The target is cytochrome c oxidase assembly factor 5 from Galdieria, or possibly one domain of it. The site is a helical surface where hydrophobic and aromatic side chains lie among charged ones, mostly lysines and arginines.

Target sequence: MGKSCKGLFDELVRCLSNSDCVKNHPDRKTALKDCAKSNGSDVSDYCKGVRDSYYKCRRAAFDMRKRISGVPGY

The binder is an antibody Fv with a heavy chain (HC) and a light chain (LC), each numbered sequentially.

Starting design: VH: EVQLVESGGGLVQPGGSLRLSCAASGFTFSFAFIHWVRQAPGKGLEWVAYIFKPIDLISYADSVKGRFTISADTSKNTAYLQMNSLRAEDTAVYYCARSELGFSGDDSFDFYQDLDYWGQGTLVTVSS VL: DIQMTQSPSSLSASVGDRVTITCRASQSVSNKLAWYQQKPGKAPKLLIYSNSNLASGVPSRFSGSRSGTDFTLTISSLQPEDFATYYCQQNYSSEVTFGQGTKVEIK

The structures and all effects on binding come from a computer's assessment of the interface, not from measurement. The starting design has no reliable pose on the target. Each trial is made from, and compared with, the best design so far.

What happens with HC L57E in CDR-H2, HC G105I in CDR-H3 and LC N53Y in CDR-L2? The combination is predicted to be deleterious. It adds a charge and enlarges two side chains, but with no dependable pose before or after, contacts cannot explain the result. The starting design stays.

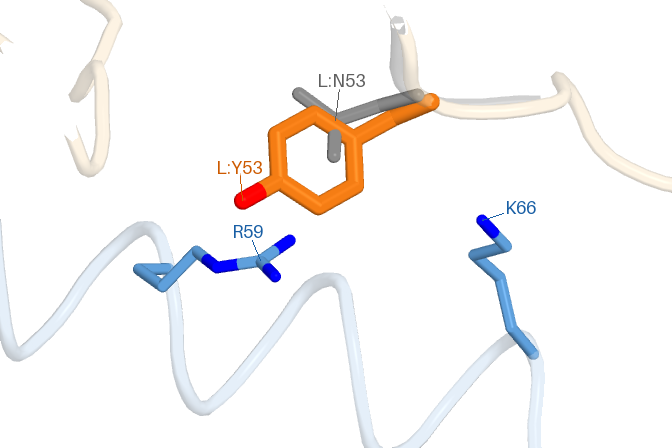
LC N53Y near target R59 and K66, with the old binder laid onto the new pose (old side chain gray, new orange, target residues blue). Here and below, any dashes link polar atoms that lie close in one sampled model; the text goes by what most predictions agree on, which may be fewer bonds.

What does LC S94D do in CDR-L3? It is predicted to be neutral. An acid could complement a basic surface, but here the binder's placement remains uncertain, and the substitution is not kept.

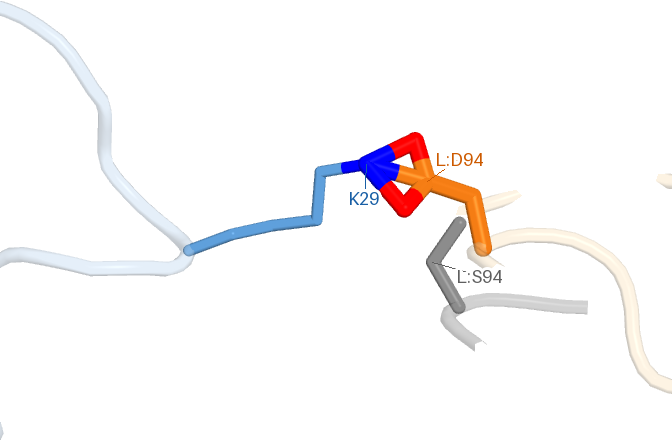
LC S94D with target K29.

How do HC D106F in CDR-H3 and LC N53L fare? They are expected neither to help nor to hurt. Trading these polar side chains for hydrophobic ones yields no convincing pose, so the starting design stands.

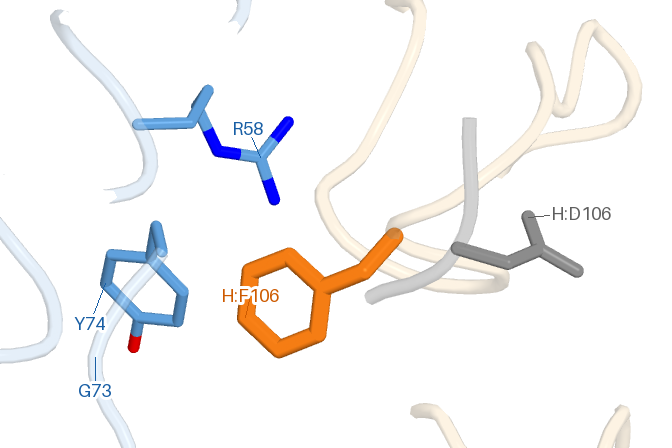
HC D106F with target R58, G73 and Y74.

What if HC F109I and HC F111I, both in CDR-H3, come together with LC S94D? This trial is predicted to be beneficial, and a credible pose appears. HC I109 rests against target A36, HC I111 grazes target K29, and LC D94 lies along that lysine and forms a salt bridge with it.

Since LC S94D alone was neutral, one or both isoleucines seem necessary, perhaps because smaller side chains let the loop settle. All three substitutions enter the best design so far.

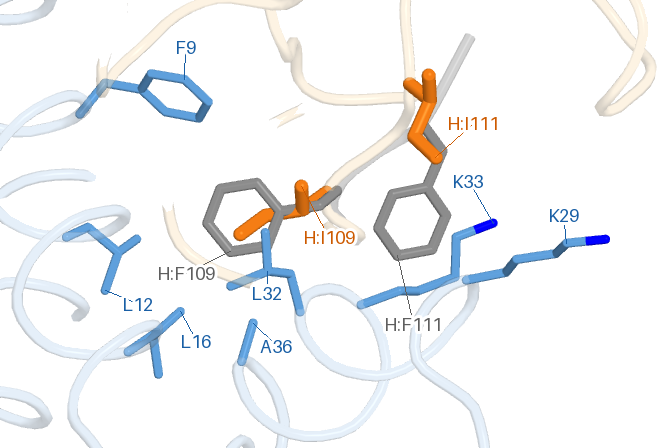
HC F109I and F111I with target F9, L12, L16, K29, L32, K33 and A36.

What follows from LC D94N? The substitution is expected to hurt. Aspartate paired with target K29, whereas with asparagine, similar in shape but uncharged, the pose becomes uncertain. This suggests that the charge matters once the rest of the binder can position it. LC D94 stays.

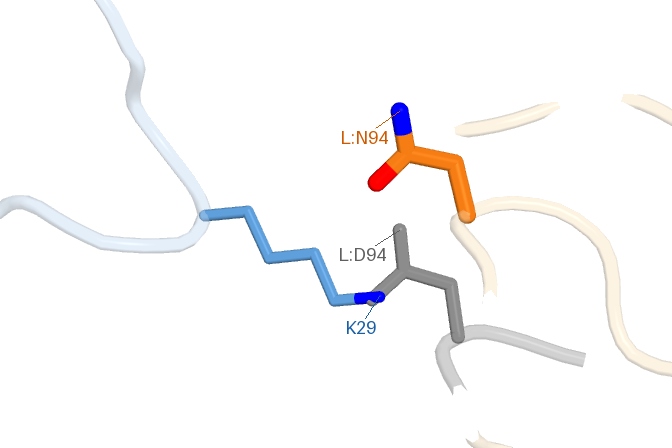
LC D94N with target K29.

What is the effect of HC L57E by itself? It is predicted to be strongly deleterious. The leucine lay against target R28 and K29, and glutamate leaves no reliable pose. An acid might seem a natural partner for these residues, but their long side chains also offer hydrocarbon surface, which leucine probably covers better. The leucine is retained.

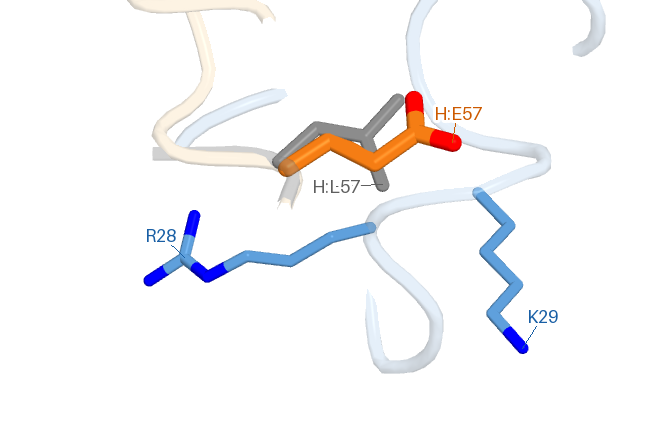
HC L57E with target R28 and K29, the variant laid onto the earlier design's pose.

How does CDR-H3 respond to HC L101N, G102R and S108K? Together they are expected to hurt, and the binder is no longer placed with confidence. HC L101 had contacted target F9 and V13, HC G102 had brushed target F9, and HC S108 had met target K33. Lost hydrophobic contact and added positive charge near a basic surface are both plausible causes, and the trial cannot separate them. None is kept.

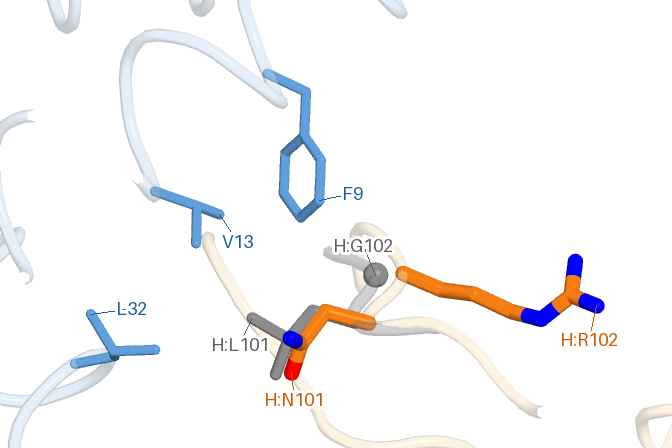
HC L101N and G102R with target F9, V13 and L32.

What about HC S104Y, in the same loop? The prediction is that it is deleterious. Serine made only glancing contact with target R58, and tyrosine leaves the pose unresolved. So light a contact does not explain the loss, though the ring may disturb the loop. The serine stays.

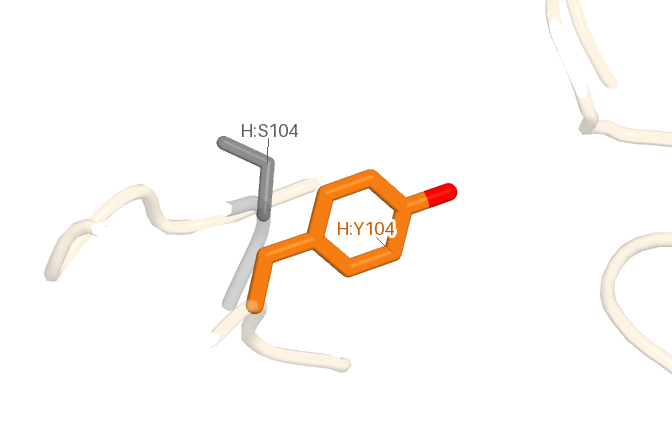
HC S104Y, with no target residue close enough to be drawn.

What comes of pairing HC G102F with HC F103L? The pair is predicted to be deleterious and gives no trustworthy pose. HC F103 had nestled among target F9, L12, Y54, Y55 and R58, while HC G102 only skimmed target F9. Leucine may fill that aromatic patch less well, or a ring may crowd the glycine's position. Both substitutions are dropped.

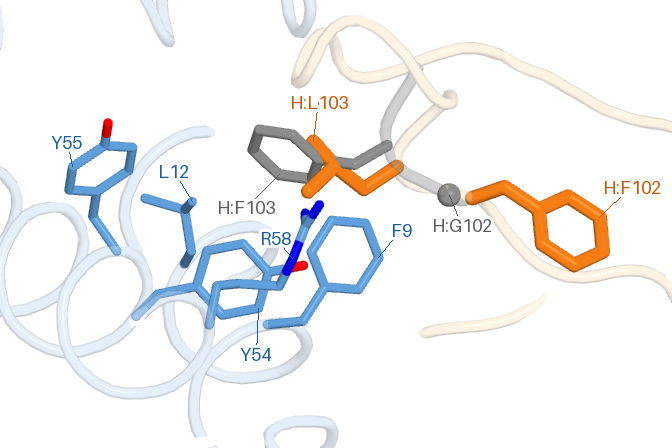
HC F103L and G102F with target F9, L12, Y54, Y55 and R58.

How does the design take HC I55V in CDR-H2 with HC I109F? These are expected to hurt badly, and the pose becomes unreliable. HC I55 had touched target S17, V22 and L32, with a backbone hydrogen bond to target R28, and HC I109 had sat against target A36. Valine trims one side chain while phenylalanine restores the other's original bulk, so either a gap or crowding could be responsible. Both isoleucines stay.

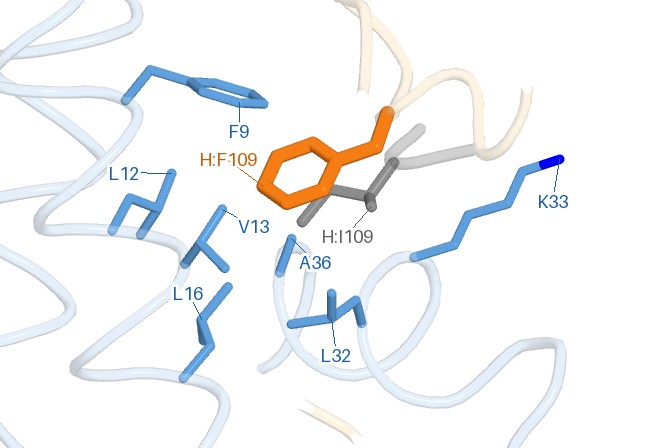
HC I109F with target F9, L12, V13, L16, L32, K33 and A36.

What do HC I55G and HC L57F do together? They are predicted to be strongly deleterious, leaving no dependable pose. Glycine removes the side chain that reached target S17, V22 and L32 and may loosen CDR-H2. Phenylalanine puts a rigid ring where leucine fitted against target R28 and K29. Either could account for the loss, and neither is carried forward.

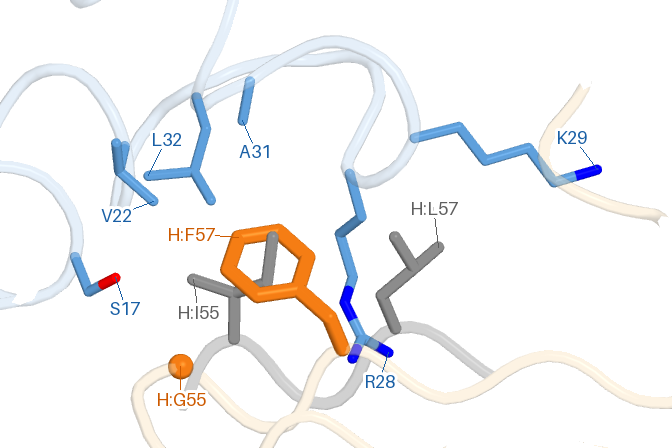
HC L57F and I55G with target S17, V22, R28, K29, A31 and L32.

What happens with HC F31L in CDR-H1? This substitution is expected to help. Phenylalanine contacted target V13 and R14, while leucine contacts target D10 and V13. The smaller, more flexible side chain may fit the helix surface more easily while still covering the valine. It joins the best design so far.

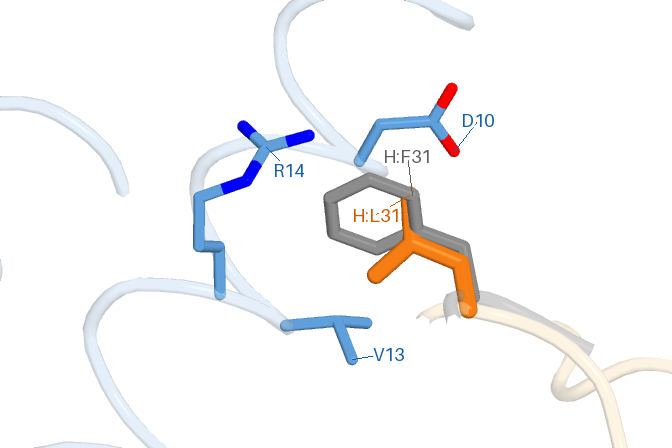
HC F31L with target D10, V13 and R14.

What results from HC L101F with HC I109P? The pair is predicted to be highly beneficial. HC F101 keeps the leucine's partners, target F9, V13 and L32, and offers them a broader surface. HC P109 leaves target A36 and settles into the hydrophobic patch of target F9, L12, V13, L16 and L32.

Elsewhere, HC D106 gains a salt bridge with target K37, HC D107 gains one with target R58, and HC I111 sits more firmly on target K29. HC F52 and I55 lose contact with target L32, and HC I55 loses its backbone hydrogen bond to target R28. Proline may hold CDR-H3 in a shape that serves both packing and charge pairing, but neither substitution is tested alone. Both are carried forward.

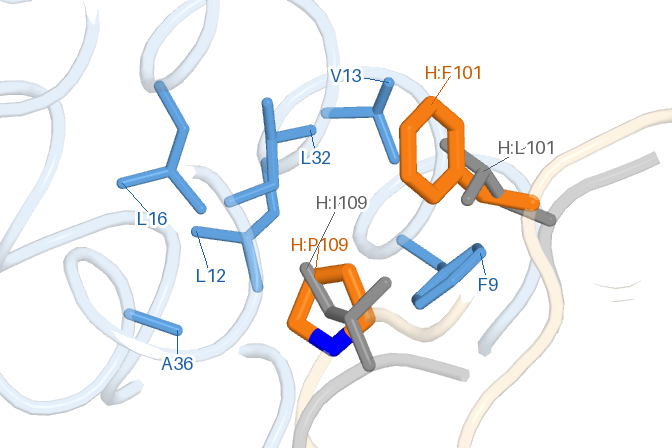
HC I109P and L101F with target F9, L12, V13, L16, L32 and A36.

What does HC S108P do at the neighboring position? It is expected to hurt considerably. Proline keeps the serine's contact with target K33 and also reaches target K37, but HC D106 loses its salt bridge to that residue and HC F103 parts from target R58. Constraining the backbone here probably pulls other loop residues away from their partners. The serine remains.

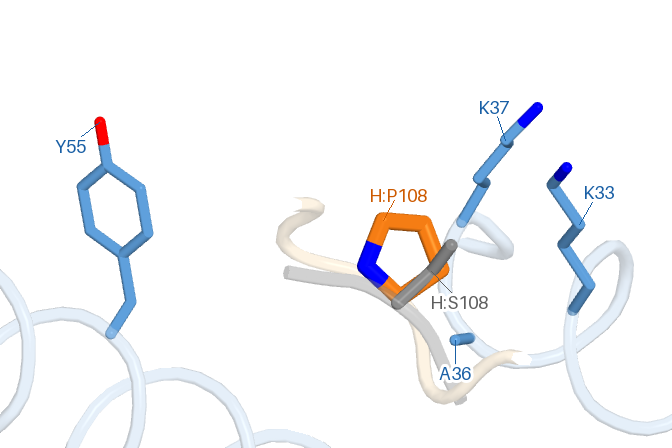
HC S108P with target K33, A36, K37 and Y55.

How do HC G102D and HC S108E fare? The predicted effect is strongly deleterious. HC D102 trades the glycine's faint contact with target F9 for a salt bridge with target R58, while HC E108 loses target K33 and finds no steady partner.

The pose shifts, bringing HC F52 and I55 onto target L32 and HC P54 onto target V13. Meanwhile HC I55 leaves target V22, HC F101 leaves target V13, and HC F103 leaves target R58. The new salt bridge apparently does not make up for the displaced packing, and the pair is discarded.

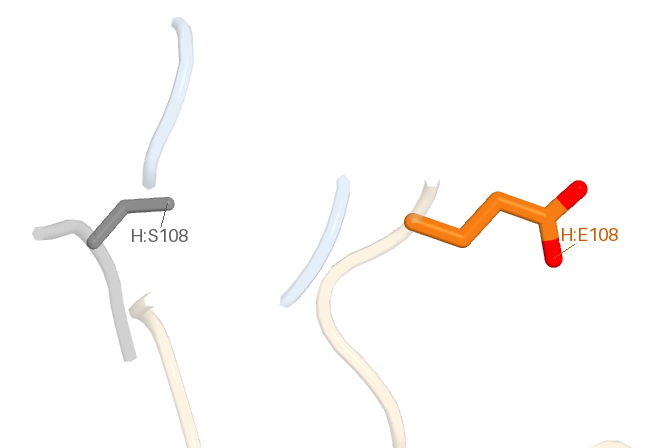
HC S108E, with the old binder laid onto the new pose and no target residue close enough to be drawn.

What if HC G102D is combined with HC F103T and with LC V29I in CDR-L1? This set is predicted to be neutral. HC D102 brushes target F9 as glycine did. HC T103 gives up the ring's contacts with target F9 and R58 but forms a hydrogen bond with target Y54, which may compensate. LC residue 29 has no steady target contact in either form. The best design so far is unchanged.

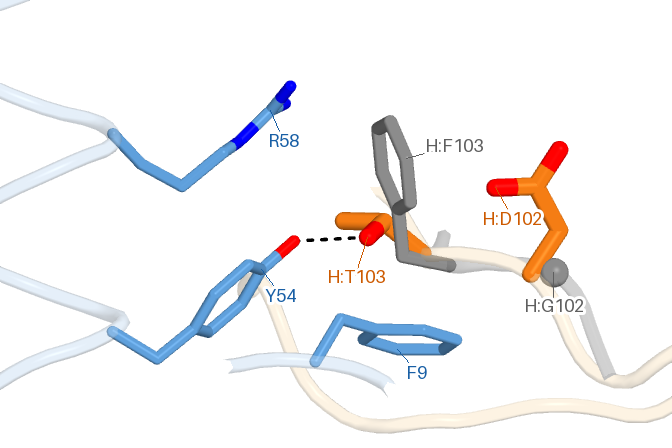
HC F103T and G102D with target F9, Y54 and R58.

What does LC V29I do alone? It is expected to make little difference. Neither valine nor isoleucine steadily touches the target, so the extra carbon presumably has nothing to add to the interface. The valine stays.

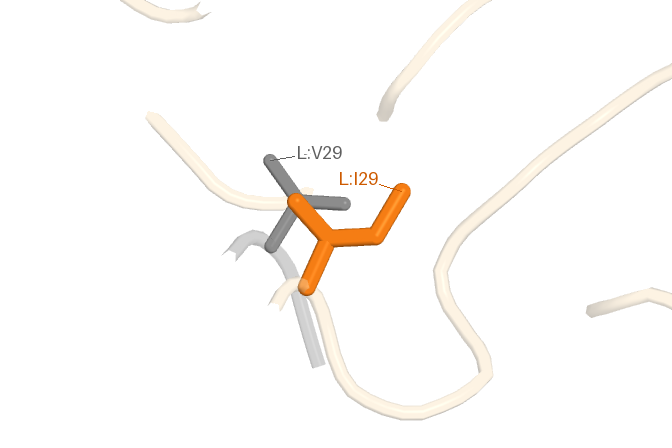
LC V29I, with no target residue close enough to be drawn.

What is the effect of HC P54A in CDR-H2 with HC G102D? They are predicted to be strongly deleterious. Alanine grazes target S17 just as proline did, and HC D102 loses the glycine's light touch on target F9. These small contact changes do not explain the drop. Proline may brace CDR-H2, or the aspartate may be tolerated only alongside other changes, such as HC F103T. Neither is kept.

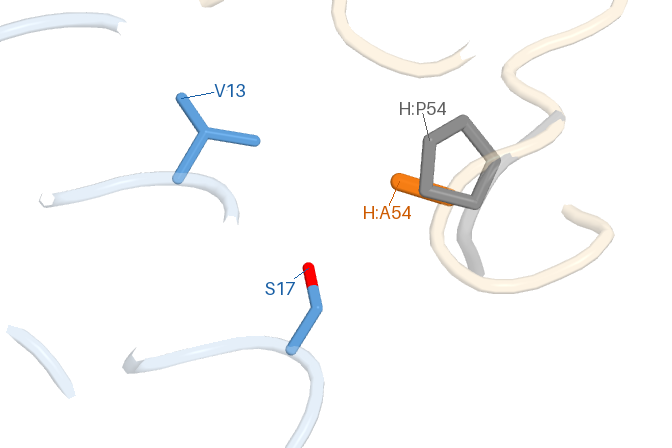
HC P54A with target V13 and S17, the old binder laid onto the new pose.

The best design overall carries HC F31L, L101F, F109P and F111I, plus LC S94D. It is predicted to be far better than the start, with a confidently modelled interface.

Final design: VH: EVQLVESGGGLVQPGGSLRLSCAASGFTFSLAFIHWVRQAPGKGLEWVAYIFKPIDLISYADSVKGRFTISADTSKNTAYLQMNSLRAEDTAVYYCARSEFGFSGDDSPDIYQDLDYWGQGTLVTVSS VL: DIQMTQSPSSLSASVGDRVTITCRASQSVSNKLAWYQQKPGKAPKLLIYSNSNLASGVPSRFSGSRSGTDFTLTISSLQPEDFATYYCQQNYSDEVTFGQGTKVEIK

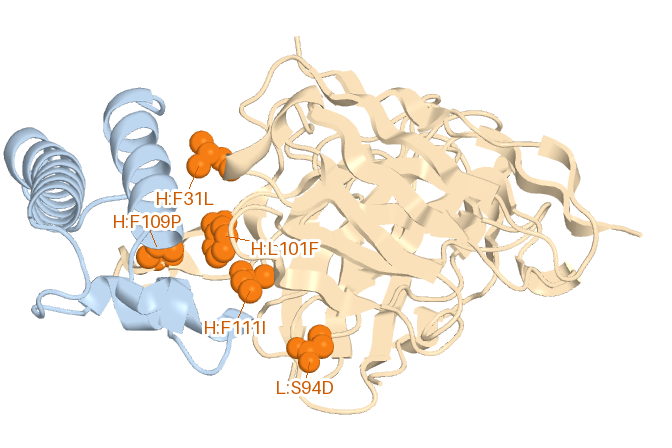
The final complex, with the target pale blue, the binder pale orange, and side chains that differ from the start as orange spheres.

For this target, the predictions favor a hydrophobic center supplied by CDR-H3, with phenylalanine at HC 101 and a compact proline at HC 109 together covering target F9, L12, V13, L16 and L32. HC F103 adds contact with target F9 and R58, although threonine is tolerated there in one combination. Around this center they favor aliphatic side chains: HC L31 against target D10, V13 and R14, HC I55 against target S17 and V22, HC L57 against target R28 and K29, and HC I111 against target K29.

They also favor well-placed acids at the rim. HC E100 pairs with target K6, HC D106 with target K37, HC D107 with target R58, HC D110 with target K33, and LC D94 with target K29, while HC D56 makes a backbone hydrogen bond with target R28. Of these, only LC D94 is tested alone, and removing its charge is expected to hurt.

The predictions argue against glutamate at HC 57, tyrosine at HC 104 and proline at HC 108. Less certainly, because the substitutions come in groups, they argue against shrinking HC 55, replacing HC P54 or G102, restoring the ring at HC 109, and putting a charge at HC 108. On this basic surface, an added acid appears to help only where it leaves the packing intact.